Target, a DNA-binding NtrC family response regulator from Pseudoxanthomonas (possibly one domain of it): MEKVRRVLFVEDEPDIAEVVADALSSEGFEVCVAANGRDALELLHTGIPFDSVITDVSMPDGVSGIDVAHEAARLNPAAKIIVASGHQLGHLPQLPERFEFIPKPYRLMGLLNAIS
Starting binder, a nanobody numbered sequentially along the chain: EVQLVESGGGLVQTGGSLRLSCTASGSILSFYEMGWYRQVPGTQYELVAGIIYIGNTYYEDSVKGRFTISRDNAKNTLYLQMNSLKPEDTGMYYCAGLSFRGGGLSWGQGTQVTVSS

Computed backbone of the complex, before any changes:
């Protein structure tokens, strides 16, 4: 990882958010964390360019991770979009083929490969 | 910093078994994720098997059904039971852990596994 890559990471569980953000930072990523979909959308709308977006599907403020993923894809068609859920893929709304799904709990050793 | 020390490697013939151990200097419950990596010299490290803090396990496809990762929380030890070993399983095996408290990946010093034809 020879250049800084910026990641928007959306996770409402603070302890999980901290361990995941630390793992990403240790690998050289610049991580912005949002605790809910509303804050994630606000960050996206500041014009900060994110190379990758990782978002939990279910969040407490009524804005889903899928909504965040769609907005991120609209604002930056080249961004890597990763959707995370504790549900099996078949129980989720149909996702665009460009979105990548990962299961929770995060396999952190595998997550870093997904956003690289 | 929790230190990890591997043991149990050795020379075994094709079809044989080995059990690797990784003893932590502190509680393995401090790790979000632990796993076993392997490397043939001159190649990239390959994640072989992992265990997440709630107990979920996962395996690299080439070892599924042959290897089993497990842990003994009372002994602060992670295990890798390796059955039906093949020459391509030969390599240096490393225990690794990713702490809840941050600091990146902790690695052991490795234990050699050699599978003869």
């Amino acid at each position: 990882m020879e250049k800084v890559r910026r990641v928007l990471f959306v996770e409402d569980e603070p302890d999980i958010a901290e361990v995941v953000a630390d793992a990403l930072s240790s690998e050289g990523f610049e991580v912005c964390v949002a605790a809910n979909g509303r804050d994630a959308l606000e960050l996206l709308h500041t014009g900060i360019p994110f190379d990758s977006v990782i978002t939990d599907v279910s969040m407490p403020d009524g804005v889903s991770g899928i909504d965040v993923a769609h907005e991120a894809a609209r604002l930056n068609p080249a961004a890597k979009i990763i959707v995370a859920s504790g549900h099996q893929l078949g129980h989720l709304p149909q996702l665009p083929e460009r979105f990548e799904f990962i299961p929770k709990p995060y396999r952190l050793m595998g997550l870093l490969n997904a956003i690289s | 910093e929790v230190q990890l020390v591997e043991s149990g490697g050795g020379l075994v013939q094709t079809g044989g078994s080995l059990r690797l151990s990784c003893t932590a200097s502190g509680s393995i419950l401090s790790f979000y994720e632990m796993g076993w990596y392997r490397q043939v010299p001159g190649t990239q490290y390959e994640l072989v098997a992992g265990i997440i803090y709630i107990g979920n396990t996962y395996y690299e496809d080439s070892v599924k059904g042959r290897f089993t990762i497990s842990r003994d929380n009372a002994k602060n030890t992670l295990y890798l039971q390796m059955n039906s070993l093949k020459p391509e399983d030969t390599g240096m095996y490393y225990c690794a852990g990713l702490s809840f408290r941050g600091g990146g990946l902790s690695w052991g010093q490795g234990t050699q596994v050699t599978v003869s034809s």

The site on the target has two parts. One is a helical face running from D15 to E27, with I16, V19, D22 and A23 along it. The other is the loop P105, Y106 and R107, leading into a helix that begins with L108 and M109. The surface is mostly greasy, with charge at D15, D22 and R107.

In the starting design, CDR1 supplies Y32, which lies against V19, Y106 and L108 and whose side chain hydrogen-bonds to the backbone of Y106. Its neighbor E33 reaches the backbone of L108 and M109. Framework residues Y37 and L47 cover M109. CDR2 lies over the loop: I52, I54 and N56 meet P105, I52 and Y58 meet R107, and Y53 touches I16. In CDR3, L98 sits against L108, and the backbone of G103 hydrogen-bonds to D22.

Structures and binding changes here are all computed; nobody has measured them. Each variant alters the running best, meaning the best design so far, and replaces it only if predicted to bind better.

## I to W at position 52

This CDR2 edit is expected to make a weaker binder, so the starting design remains the running best. I52 is a compact greasy residue resting on P105 and the side chain of R107. W is also greasy but much larger, and the model finds no reliable placement for it. A likely reason is that the space by the loop suits a smaller side chain.

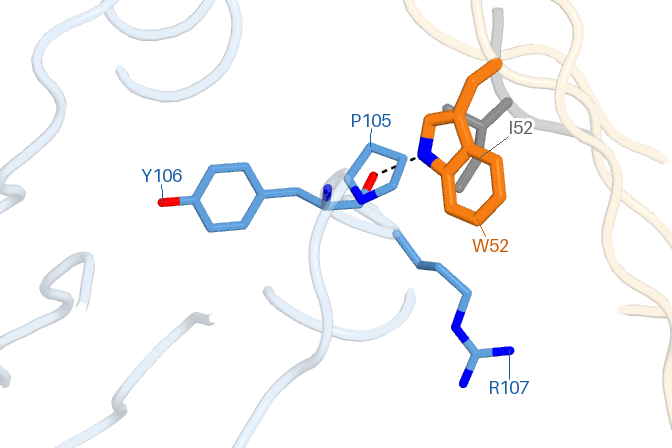
I to W at position 52, with the old side chain gray, the new one orange and target residues P105, Y106 and R107 blue. Only one of the repeated predictions is pictured each time, with dashes for its possible hydrogen bonds; the text goes by what most predictions agree on, which may be fewer bonds.

## L to F at position 105

Here too the variant is predicted to be a weaker binder, and the running best does not change. L105, late in CDR3, only grazes the target's M109. F is flat, aromatic and bulkier, and its position cannot be modelled with confidence. The added bulk may fit poorly, but the contacts alone do not settle it.

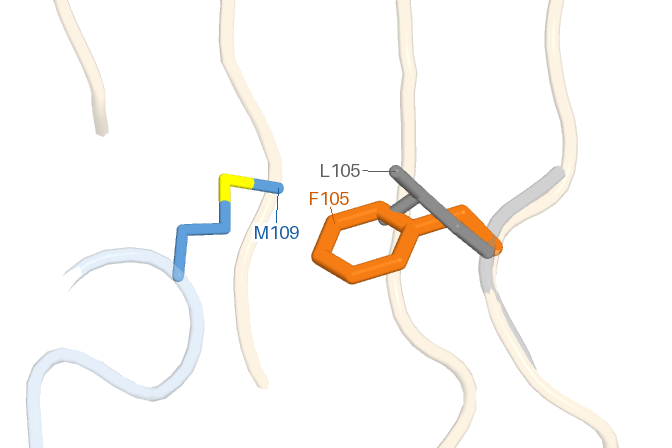
L to F at position 105 beside target residue M109, with the variant laid onto the earlier design's pose.

## Y to S at position 32, Y to Q at position 53

Together, these edits are expected to give a much weaker binder, and the running best is kept. Y32 in CDR1 covers V19, Y106 and L108 and hydrogen-bonds through its side chain to the backbone of Y106. Y53 in CDR2 lies on I16. S and Q are polar and lack the aromatic ring, so losing greasy cover is a plausible cause. The new side chains have no dependable modelled position, and the pair does not show which edit costs more.

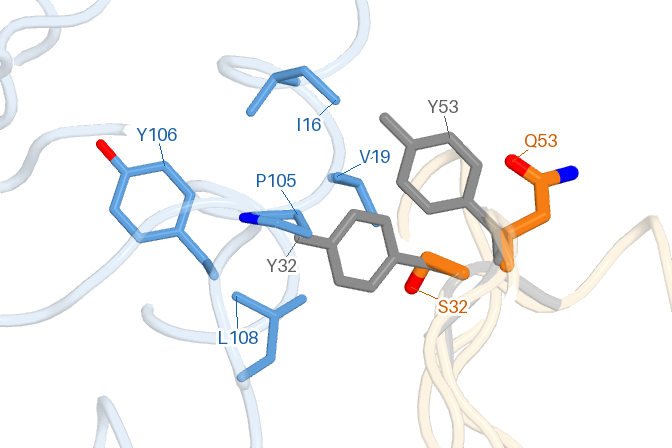
Y to S at position 32 and Y to Q at position 53, laid onto the earlier pose, near target residues I16, V19, P105, Y106 and L108.

## Y to V at position 58, G to S at position 102

This pair is predicted to bind less well than the running best, which stays in place. Y58, in CDR2, rests its ring on R107. V is smaller and has neither ring nor hydroxyl. G102, in CDR3, just touches D22, and S adds a small polar side chain there. Neither replacement is placed reliably. Less cover over R107 could explain the loss, but the two effects cannot be separated.

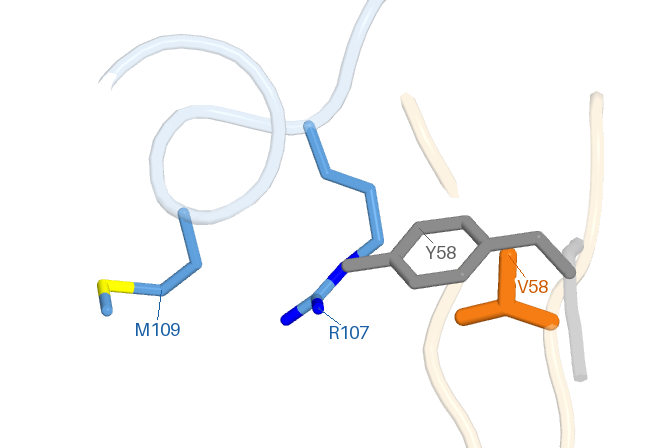
Y to V at position 58, near target residues R107 and M109.

## F to W at position 100

A much stronger binder is expected from this CDR3 edit, and W100 is carried forward in the new running best. F100 only brushes V19. W100 lies against D15, I16 and V19, extending the binder's cover along the helical face. Elsewhere, L105 now rests on M109. The larger aromatic surface of W, set against greasy I16 and V19, is the likely source of the gain.

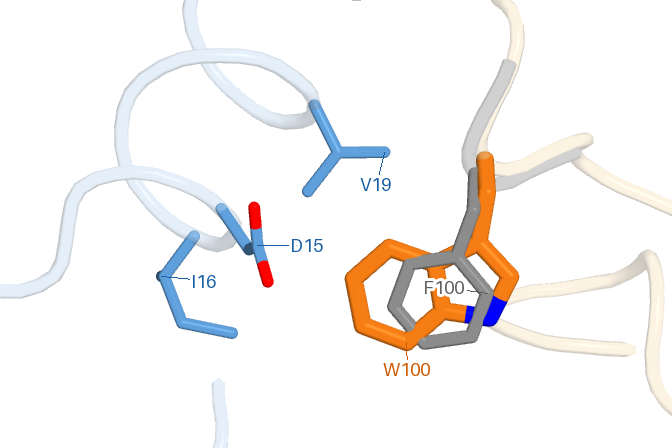
F to W at position 100, with target residues D15, I16 and V19.

## Y to F at position 58

Position 58 comes up again, now alone, and the model expects a far weaker binder. The running best with W100 stands. F keeps the ring of Y58 and drops only its hydroxyl, yet its placement near R107 is no longer trustworthy. This suggests that the polar hydroxyl matters as well as the ring, although no hydrogen bond from it is listed among the contacts.

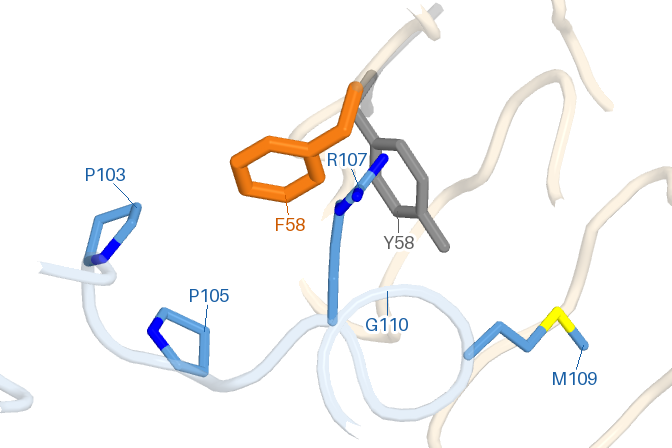
Y to F at position 58, near target residues P103, P105, R107, M109 and G110.

## G to Y at position 97, L to I at position 98

With both CDR3 edits in place, the design is expected to be a stronger binder, and both go into the running best. Y97 still only skims M109, as G97 did. L98 rests on A23 and L108, while I98 sits on L108 and M109. L and I are similarly greasy, so the contact moves without changing in kind. The modest contact at Y97 does not reveal how the gain is shared between the edits.

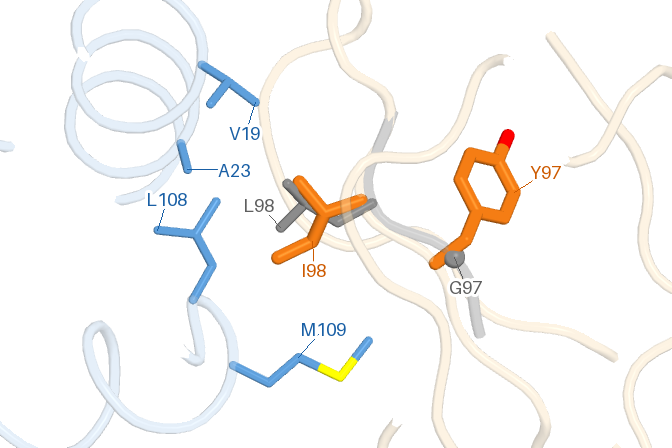
G to Y at position 97 and L to I at position 98, near target residues V19, A23, L108 and M109.

## L to S at position 29

This CDR1 edit also yields a stronger binder by prediction, and S29 joins the running best. Neither L29 nor S29 has a steady contact with the target, so any benefit must be indirect. In the new model, E33 rests on L108, and the backbones of G103 and G104 hydrogen-bond to D22. How swapping a greasy side chain for a small polar one would bring this about is not clear from the contacts.

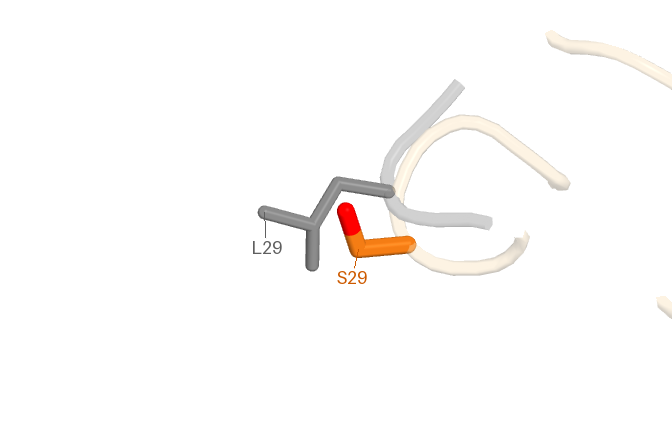
L to S at position 29, where no target residue is close enough to be drawn.

## Y to G at position 97

Taking position 97 back to G, with the other carried edits kept, is expected to weaken binding. Y97 therefore stays in the running best. Both residues merely skim M109, but with G97 the contact of E33 with L108 and the hydrogen bond from the backbone of G104 to D22 disappear, while N56 gains a contact with P105. This variant isolates position 97 and suggests that Y helps there, perhaps by steadying the neighboring contacts.

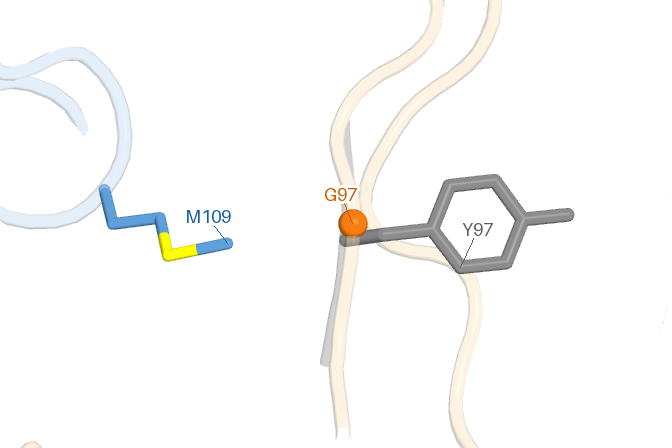
Y to G at position 97, with target residue M109.

## I to T at position 54

Binding is predicted to be about the same with this CDR2 edit, and the running best is retained. I54 rests on P105, and so does T54. T is partly polar but similar in size to I, which may be why the contact survives the exchange. This spot seems not to depend on a purely greasy side chain.

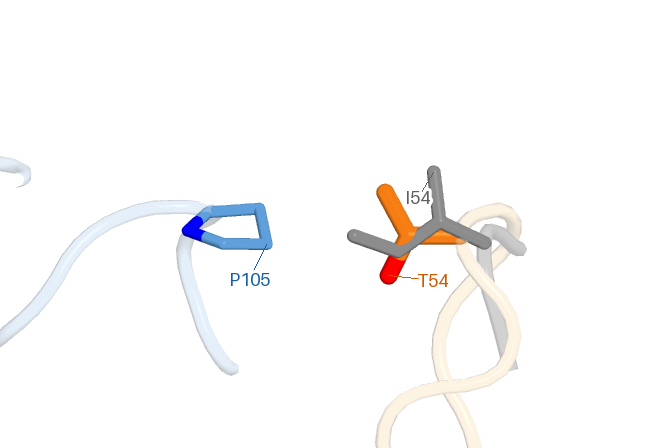
I to T at position 54, with target residue P105.

## I to W at position 54, G to K at position 102

A much weaker binder is the prediction for this pair, and the running best holds. W54 is far larger than the I54 that rests on P105, and K102 puts a long, positively charged side chain where G102 just touches D22. Opposite charges might be expected to attract, but the model gives neither new residue a reliable position. Added bulk at one or both sites is a possible cause; the pair cannot say which.

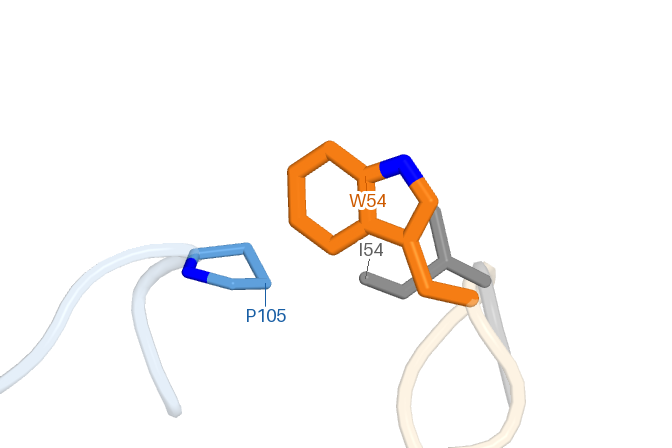
I to W at position 54, laid onto the earlier pose, with target residue P105.

## I to M at position 98, G to L at position 103

This CDR3 pair is also expected to bind far more weakly, leaving the running best as it was. I98 sits on L108 and M109, and the backbone of G103 hydrogen-bonds to D22. M98 is greasy but more flexible, while L103 adds a bulky side chain beside that backbone bond. Neither is modelled with confidence. Crowding near D22 is one plausible reason, though the edits were not tested apart.

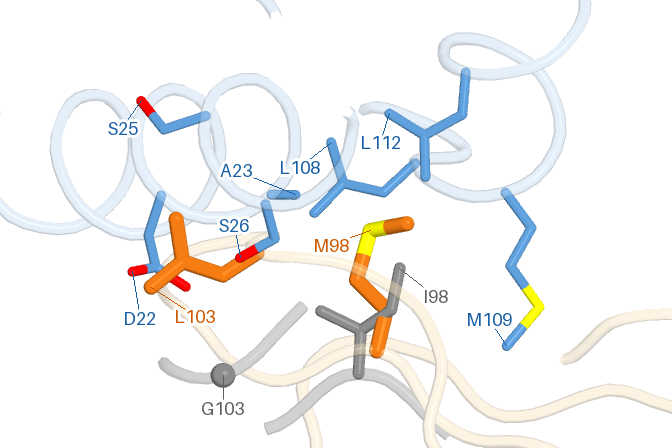
I to M at position 98 and G to L at position 103, laid onto the earlier pose, near target residues D22, A23, S25, S26, L108, M109 and L112.

## G to D at position 102

On its own, D102 is predicted to make a much weaker binder, so G102 remains in the running best. Like G102, D102 lightly touches D22, but the whole pose shifts. The backbone hydrogen bonds from G103 and G104 to D22 are lost, as is the contact of E33 with L108. Repulsion between two negative charges probably contributes. It cannot be the whole story at this position, since S and K also did poorly there, each alongside another edit.

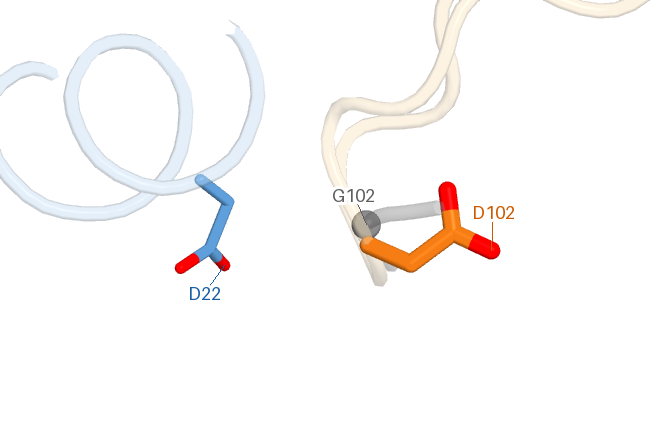
G to D at position 102, with target residue D22.

## G to A at position 35

Adding one methyl group at the end of CDR1 is expected to give a weaker binder, and the running best keeps G35. G35 is only just in reach of M109, whereas A35 rests on it. That gain comes with the loss of the hydrogen bond from the backbone of G104 to D22. The extra methyl may crowd a tight spot, so that a new greasy contact does not pay for itself.

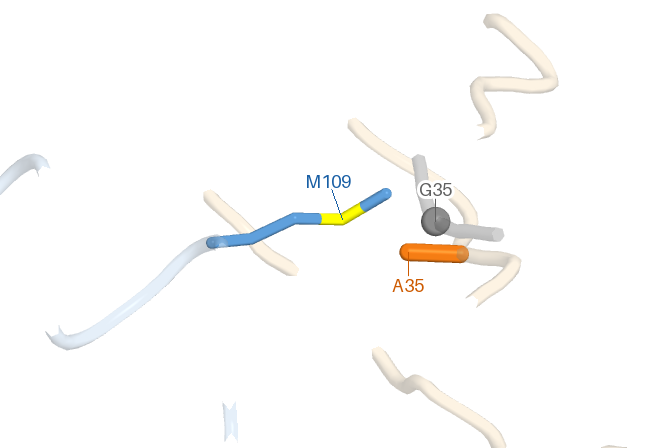
G to A at position 35, with target residue M109.

## N to S at position 56

No real change in binding is predicted for this CDR2 edit, and N56 stays in the running best. N56 has only a light touch on P105, and the shorter S56 has no steady contact with the target. Both are small and polar, and there was little contact to lose, which fits the flat result.

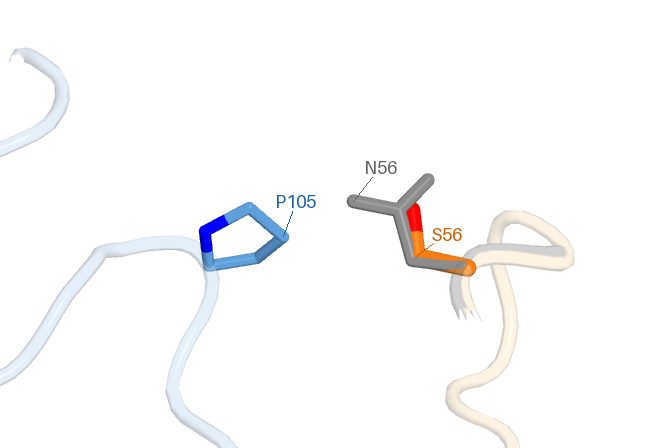
N to S at position 56, with target residue P105.

## Y to H at position 53, Y to R at position 58

Once these two CDR2 edits are combined, binding is expected to be far weaker, and the running best is unchanged. Y53 lightly touches I16 and P105, and Y58 rests on R107. H53 is smaller and more polar, while R58 brings a positive charge up to the positive R107. Repulsion there is a likely part of the loss, but neither side chain is reliably placed and the edits are not separated.

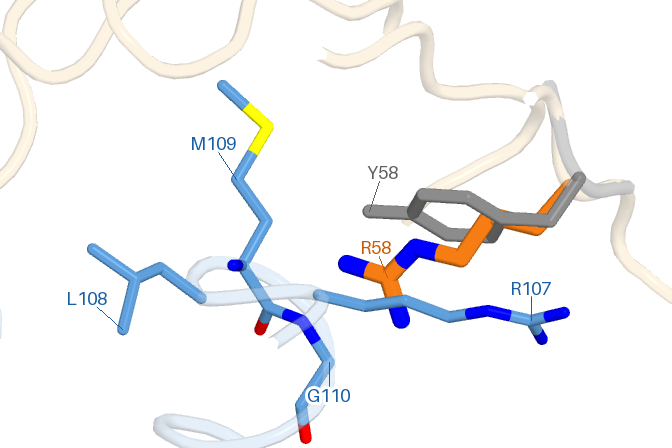
Y to R at position 58, laid onto the earlier pose, near target residues R107, L108, M109 and G110.

## Y to I at position 58

I58 is predicted to make a far weaker binder, so Y58 stays. I58 still rests on R107, and new contacts appear: E33 forms a salt bridge with R107, L47 reaches R107, and I52 reaches Y106. In exchange, Y32 loses Y106, while E33 loses L108 and its hydrogen bond to the backbone of M109. Greasy contact with R107 is evidently not enough. I lacks both the ring and the hydroxyl of Y, in keeping with the earlier results here.

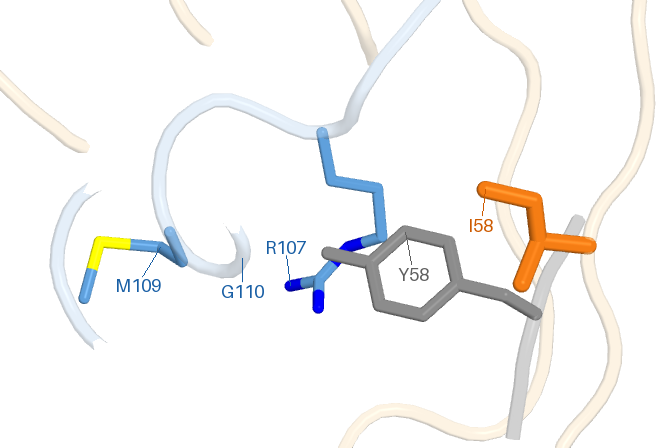
Y to I at position 58, near target residues R107, M109 and G110.

## The final design

The best design overall carries S29, Y97, I98 and W100, and is predicted to bind far more strongly than the starting nanobody.

Final binder: EVQLVESGGGLVQTGGSLRLSCTASGSISSFYEMGWYRQVPGTQYELVAGIIYIGNTYYEDSVKGRFTISRDNAKNTLYLQMNSLKPEDTGMYYCAYISWRGGGLSWGQGTQVTVSS

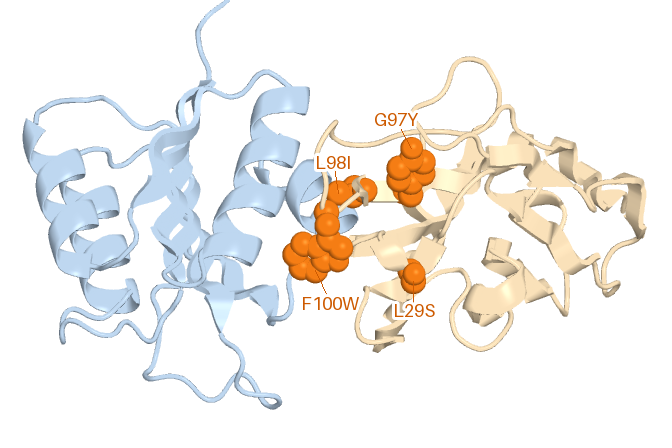
The whole final complex, with the target pale blue, the binder pale orange and the side chains that differ from the start shown as orange spheres.

## What this target wants from a binder

The predictions favor a large aromatic residue at position 100, where W covers D15, I16 and V19 on the helical face. This is the clearest single gain. Position 97 favors Y over G, even though its own contact with M109 is slight. I98 suits the greasy patch of L108 and M109, but its separate benefit over L is unproven.

At position 58, keep Y over R107. F and I are each predicted to be much worse alone, and V and R also fail in pairs, so both ring and hydroxyl seem to count. Y32 and E33 tie CDR1 to the loop and the helix after it. Y32 was changed only together with Y53, and E33 never, so their importance rests mainly on their contacts.

Next to D22, the predictions favor glycine. D at position 102 is harmful alone, S and K do no better in pairs, and L at position 103 fails alongside another edit. G35 also looks best left small.

The P105 side is more forgiving of modest changes: T at 54 and S at 56 are close to neutral. Bulk is riskier there, with W disfavored at 52 and, in a pair, at 54. F at 105 is disfavored too, though it was tried only before W100 was in place. S at 29 is favored without touching the target, a reminder that a helpful edit need not sit at the interface.